The target is a glutaredoxin domain-containing protein.

Target sequence: MNAVIYSNGSQECERMASLLKSLGGEFHEYKLDQHFTKQQFQMEFGGDAHYPQCAIGNKHIGDLKETLKYLSDRGMLL

Starting nanobody, with each chain numbered sequentially: QLQLVESGGGLVQPGGSLRLSCEASGFSLSFYTMGWYRQAPGKQRELVAFITFYGRTNYADSVKGRFTISRDNAKNTVYLQMNSLRPEDTAIYYCATAGSIPEPGGGSDEYWGKGTPVTVSS

All structures and binding effects described here are computed predictions, not measurements.

## Two glycines in CDR3

Suppose the nanobody carries S100G+E103G. Does it become a poorer binder? No, it is predicted to be a better one. S100 only grazes target Q40, whereas G100 makes a backbone hydrogen bond to it. Position 103 still just brushes target Y6 and Y30, and binder R56 and P104 lose some contacts. Glycine may let the loop settle more comfortably, though neither change is tested alone. This design becomes the parent, on which further changes are made.

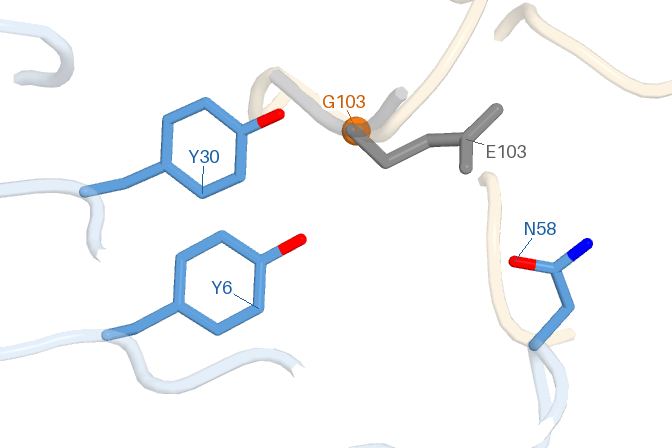
E103G near target Y6, Y30 and N58, with the old side chain gray, the new one orange and target residues blue. Throughout, dashed lines are the polar contacts of just the one model drawn; the discussion ignores those that don't recur across predictions.

## Glutamate at 53, serine at 100

True or false: F53E+G100S costs the parent some of its binding. True, much of the predicted binding is lost. In the parent, F53 and G100 make backbone hydrogen bonds to target E44 and Q40, but this design cannot be placed reliably. The starting nanobody tolerates serine at 100, so suspicion falls on the new negative charge near target E44.

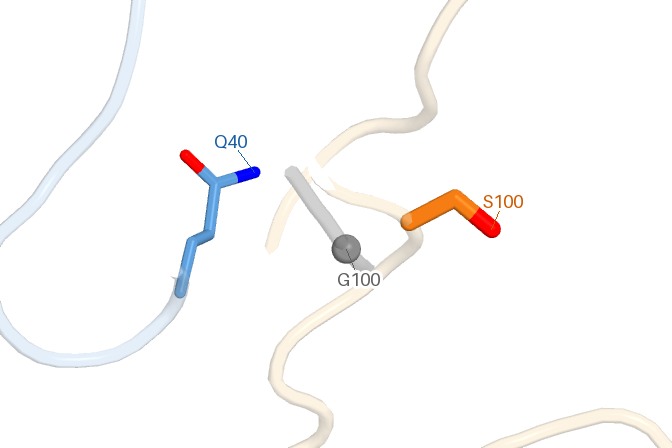
G100S beside target Q40.

## Asparagine in CDR1

What does T33N do to affinity for the target? It sharply reduces the predicted affinity. Binder T33 makes only glancing contact with target M43 and E44, yet with asparagine no dependable complex emerges. Such light contacts do not explain the loss; threonine's branched side chain may help support the neighbouring loops.

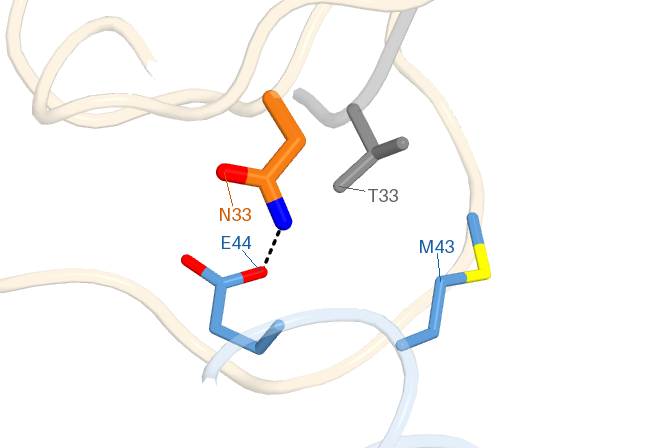
T33N beside target M43 and E44.

## Arginine at 53, tryptophan at 102

Is complex formation favoured or disfavoured by F53R+P102W? Neither: predicted binding is about the same, and the parent stays. R53 keeps the backbone hydrogen bond to target E44. W102 gives up proline's backbone bond to target Y6 and its packing against Y30, H35 and F36. The contacts do not show why this costs so little, although one change may offset the other.

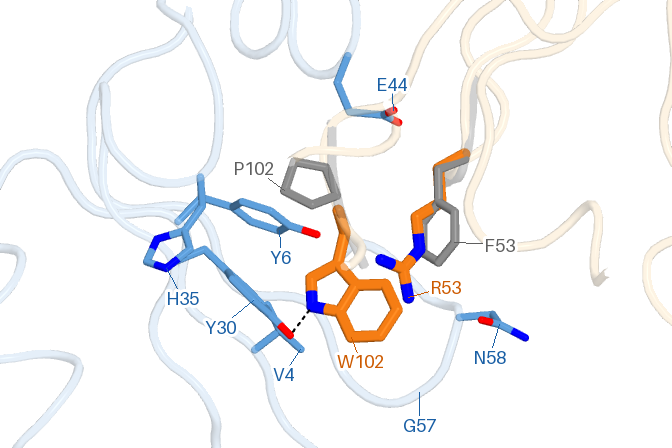
P102W and F53R with target residues including Y6, Y30, H35 and E44.

## Threonine at 104

Would the nanobody be a poorer binder with P104T? Yes, it is predicted to be poorer. P104 rests against V4 and H28 on the target's strands, while threonine finds no lasting contact. Binder R56 regains a hydrogen bond to the backbone of target M43, apparently without making up the difference. Proline's ring probably supplies both nonpolar surface and loop stiffness.

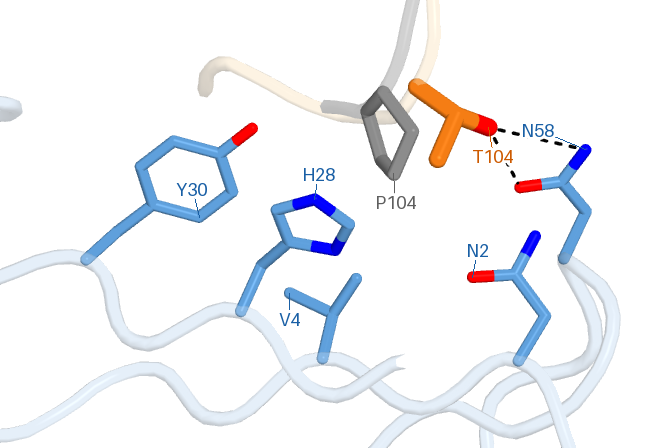
P104T with nearby target residues including V4, H28 and Y30.

## Side chains at 99 and 100

True or false: G99A+G100I gives up some binding. True, and the computed loss is large, leaving no credible bound arrangement. In the parent, G99 lightly contacts target Q40 and M43, and G100 bonds to that glutamine through the backbone. Added side chains may crowd this target helix or restrict the loop's shape, but the two effects cannot be separated.

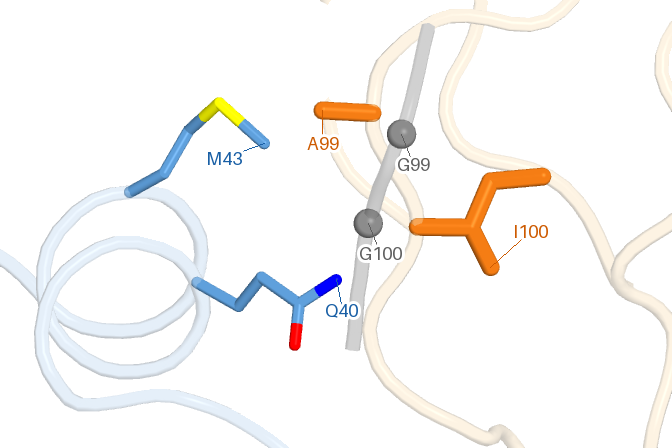
G99A and G100I beside target Q40 and M43.

## Arginine at 53, proline at 101

How does F53R+I101P affect affinity? It leaves the predicted affinity about where it is, so the parent is kept. I101 lies against target Y6, F36, F41, E44 and F45, whereas proline packs only against Q40 and E44. Binder position 53 also loses its backbone bond to target E44. Binder R56 gains a hydrogen bond to target M43 and packing against G46, which may compensate.

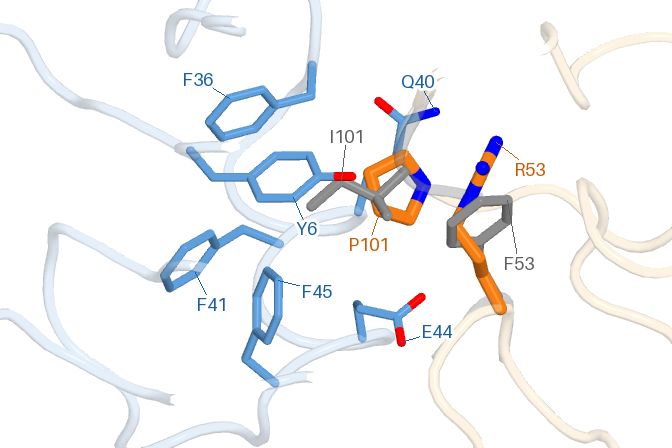
I101P and F53R with target Y6, F36, Q40, F41, E44 and F45.

## Leucine at 98

Does A98L favour or disfavour the complex? It is predicted to favour it, and this design becomes the parent. Neither alanine nor leucine holds a contact with the target, so the benefit seems indirect. Binder I101 trades packing against target F41 for Q40, suggesting that the larger side chain adjusts how CDR3 sits.

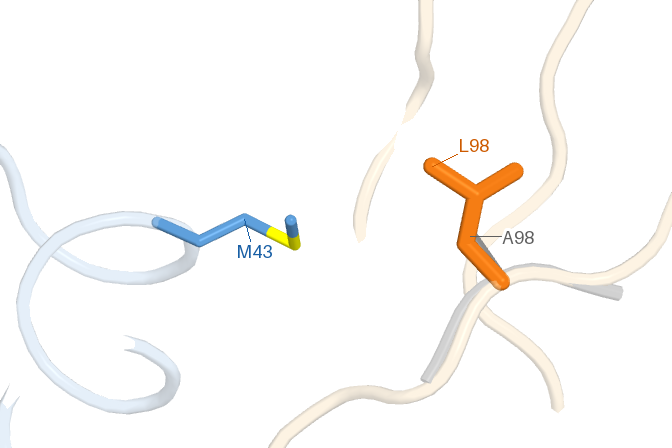
A98L shown with target M43.

## Leucine at 54, histidine at 56

Suppose Y54L+R56H is present. Is the binder poorer? Yes, far poorer in the prediction. Leucine keeps much of tyrosine's packing but loses both the hydrogen bond and the packing with target Y6. H56 gives up arginine's contact with target F45, and binder F53 loses its backbone bond to target E44. CDR3 gains contacts, but these seem unable to offset the disruption to CDR2.

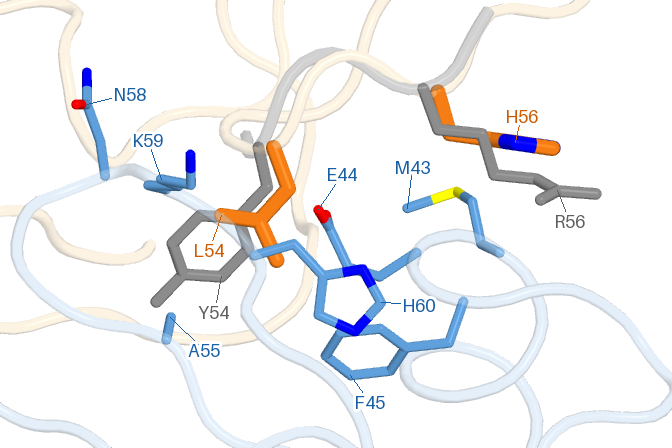
Y54L and R56H with target residues including E44, F45, A55, N58 and H60.

## Tyrosine at 50, histidine at 54

True or false: F50Y+Y54H weakens binding. True, the modelled binding falls. Either ring at binder position 50 lies against target M43. H54 adds a hydrogen bond to target E44 but no longer engages Y6, F45 or N58, and binder F53 loses its backbone bond. The shorter reach of histidine is the likelier cause, although it is not tested alone.

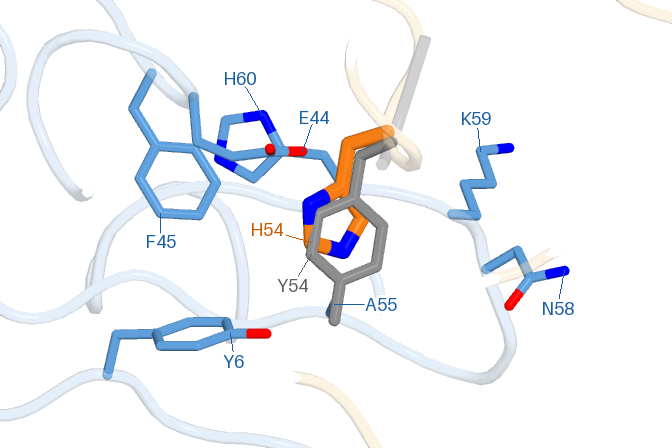
Y54H with target residues including Y6, E44, F45 and H60.

## Tyrosine at 100

What happens to affinity with G100Y? It is predicted to drop. The backbone hydrogen bond to target Q40 survives, but the ring adds no packing of its own. Binder I101 loses its packing against target Q40, and binder P104 against target H28, though binder R56 picks up target G46. Bulk here seems to nudge the rest of CDR3 out of place.

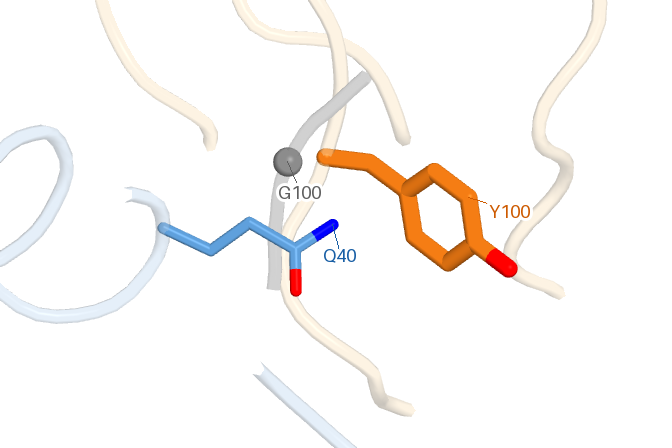
G100Y beside target Q40.

## Aspartate at 54

Is complex formation helped or hindered by Y54D? It is strongly hindered in the prediction. Tyrosine hydrogen-bonds to target Y6 and spreads over a patch that includes E44, F45, A55, N58 and H60. Aspartate bonds to and packs against only target H60, and it brings a negative charge close to target E44. Lost aromatic packing and charge repulsion probably both contribute.

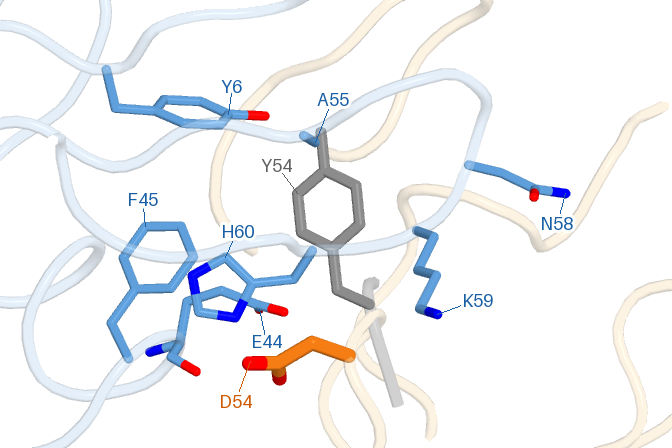
Y54D with target residues including Y6, E44, F45 and H60.

## Phenylalanine at 54, glycine at 101

Would Y54F+I101G make a poorer binder? Yes, a much poorer one is predicted, with no trustworthy model of the complex. Phenylalanine lacks the hydroxyl that lets binder Y54 bond to target Y6. Glycine removes the side chain that packs against target Y6, Q40, E44 and F45. Both changes weaken the hold on the same patch in principle, so neither can be singled out.

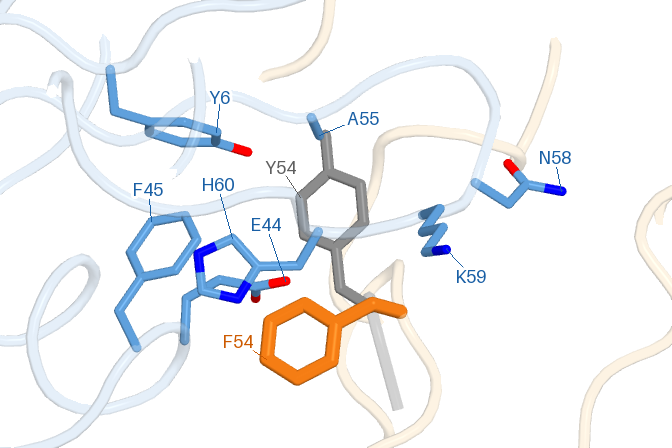
Y54F with target residues including Y6, E44, F45 and N58.

## Proline at 101, serine at 103

True or false: I101P+G103S costs binding. True, the expected loss is severe, and the nanobody finds no convincing position on the target. Proline replaces the isoleucine that reaches target Y6 and F45, while serine replaces a glycine that skims target Y6 and Y30. Since I101P is tolerated alongside F53R in an earlier parent, its effect may depend on the surrounding sequence.

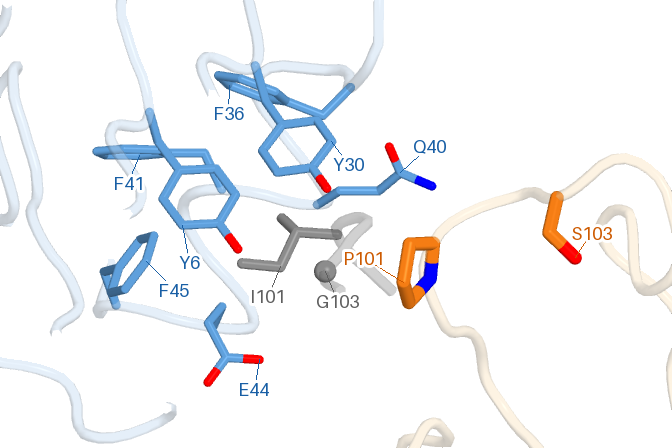
I101P and G103S laid onto the parent's pose, with target residues including Y6, Y30, F36 and F45.

## Proline at 101, serine at 110

What does I101P+E110S do to affinity? It greatly lowers the computed affinity, and the binding mode becomes uncertain. Binder E110 has no stable contact with the target, so losing I101's packing against target Y6 and F45 is the more obvious explanation. Still, proline is tolerated once before, and E110S could disturb the loop indirectly.

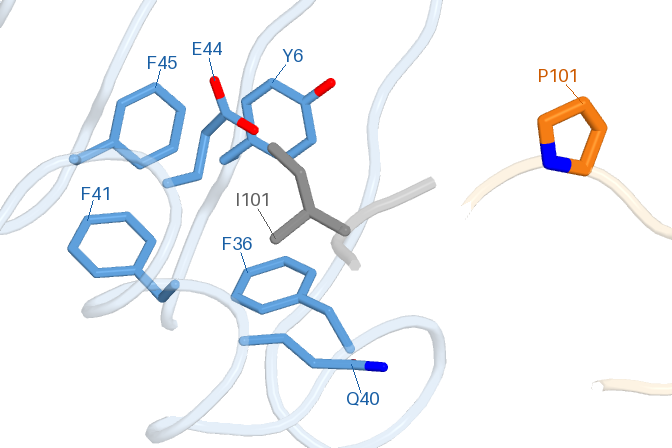
I101P laid onto the parent's pose, with target Y6, F36, Q40, F41, E44 and F45.

## Histidine at 53, isoleucine at 56

Is the complex favoured or disfavoured by F53H+R56I? Heavily disfavoured, according to the prediction. The parent's F53 makes a backbone bond to target E44, and its R56 lies against target F45. This design yields no reliable contacts to compare. Short, branched isoleucine may lack arginine's reach, but histidine could also be responsible.

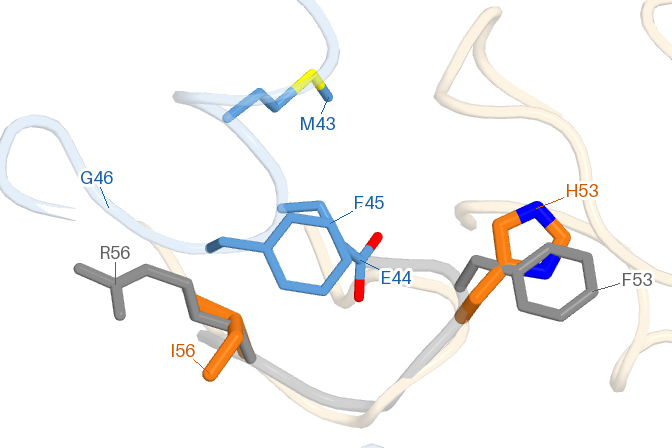
R56I and F53H beside target M43, E44, F45 and G46.

## Arginine at 53, asparagine at 55

Suppose the parent takes on F53R+G55N. Is it a poorer binder? No, it is predicted to be better, and both changes are kept. R53 preserves the backbone bond to target E44, and N55 brushes target N58 as well as E44. The larger shifts are in CDR3: I101 gains target F41, P102 trades target Y30 and H35 for F36, and G103 makes a backbone bond to target Y30. The pair may improve how the whole binder sits.

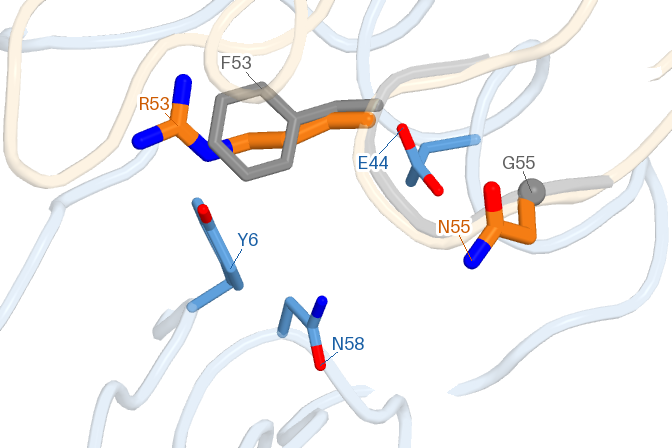
F53R and G55N with target Y6, E44 and N58.

## Alanines at 54 and 100

True or false: Y54A+G100A sacrifices binding. True, predicted binding falls steeply, and no well-defined complex remains. Alanine at 54 removes the ring and hydroxyl that engage target Y6 and the surrounding patch. Even tyrosine at 100 keeps the backbone bond to target Q40, so Y54A is probably the more damaging change.

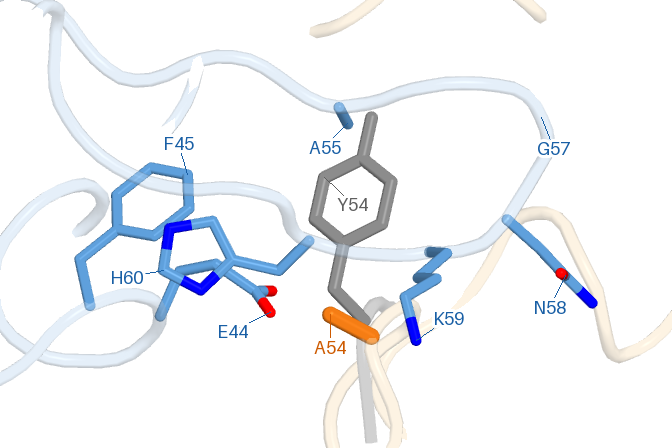
Y54A laid onto the parent's pose, with target residues including E44, F45, A55 and H60.

## What the target wants

Which design comes out best overall? It is the one carrying F53R+G55N+A98L+S100G+E103G, which is predicted to bind far better than the starting nanobody and has a confidently modelled interface.

Its sequence: QLQLVESGGGLVQPGGSLRLSCEASGFSLSFYTMGWYRQAPGKQRELVAFITRYNRTNYADSVKGRFTISRDNAKNTVYLQMNSLRPEDTAIYYCATLGGIPGPGGGSDEYWGKGTPVTVSS

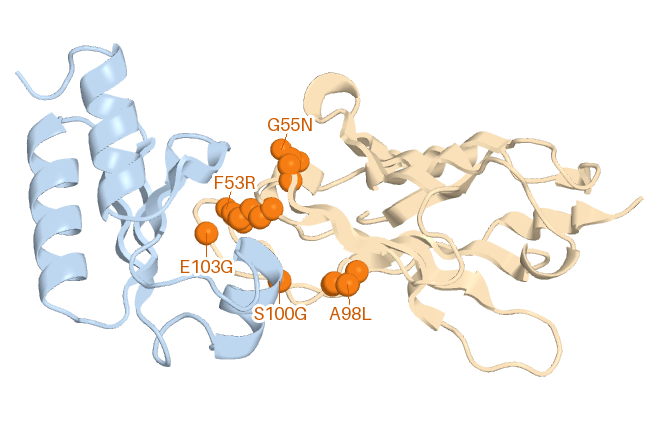
The whole final complex, with the target pale blue, the binder pale orange and side chains that differ from the start as orange spheres.

What do the predictions favour? They favour an interface built on binder Y54 and I101, which both pack against target Y6, E44 and F45. Position 54 does best with tyrosine's ring and hydroxyl, and every design that replaces it fares worse. Position 101 suits a branched hydrophobic side chain. Around them, binder F50 and T52 cover target M43, T52 and the backbone at 53 hydrogen-bond to target E44, and the long R56 reaches the backbone of target M43.

In CDR3, the predictions favour leucine at 98, proline at 104 against the target's strands, and the pair of glycines at 100 and 103, which make backbone bonds to target Q40 and Y30. In CDR2, they favour R53 and N55 together. They argue against asparagine at 33, bulk at 100 and negative charge near target E44. Replacing binder R56 or I101 also looks risky, although that evidence comes only from paired changes.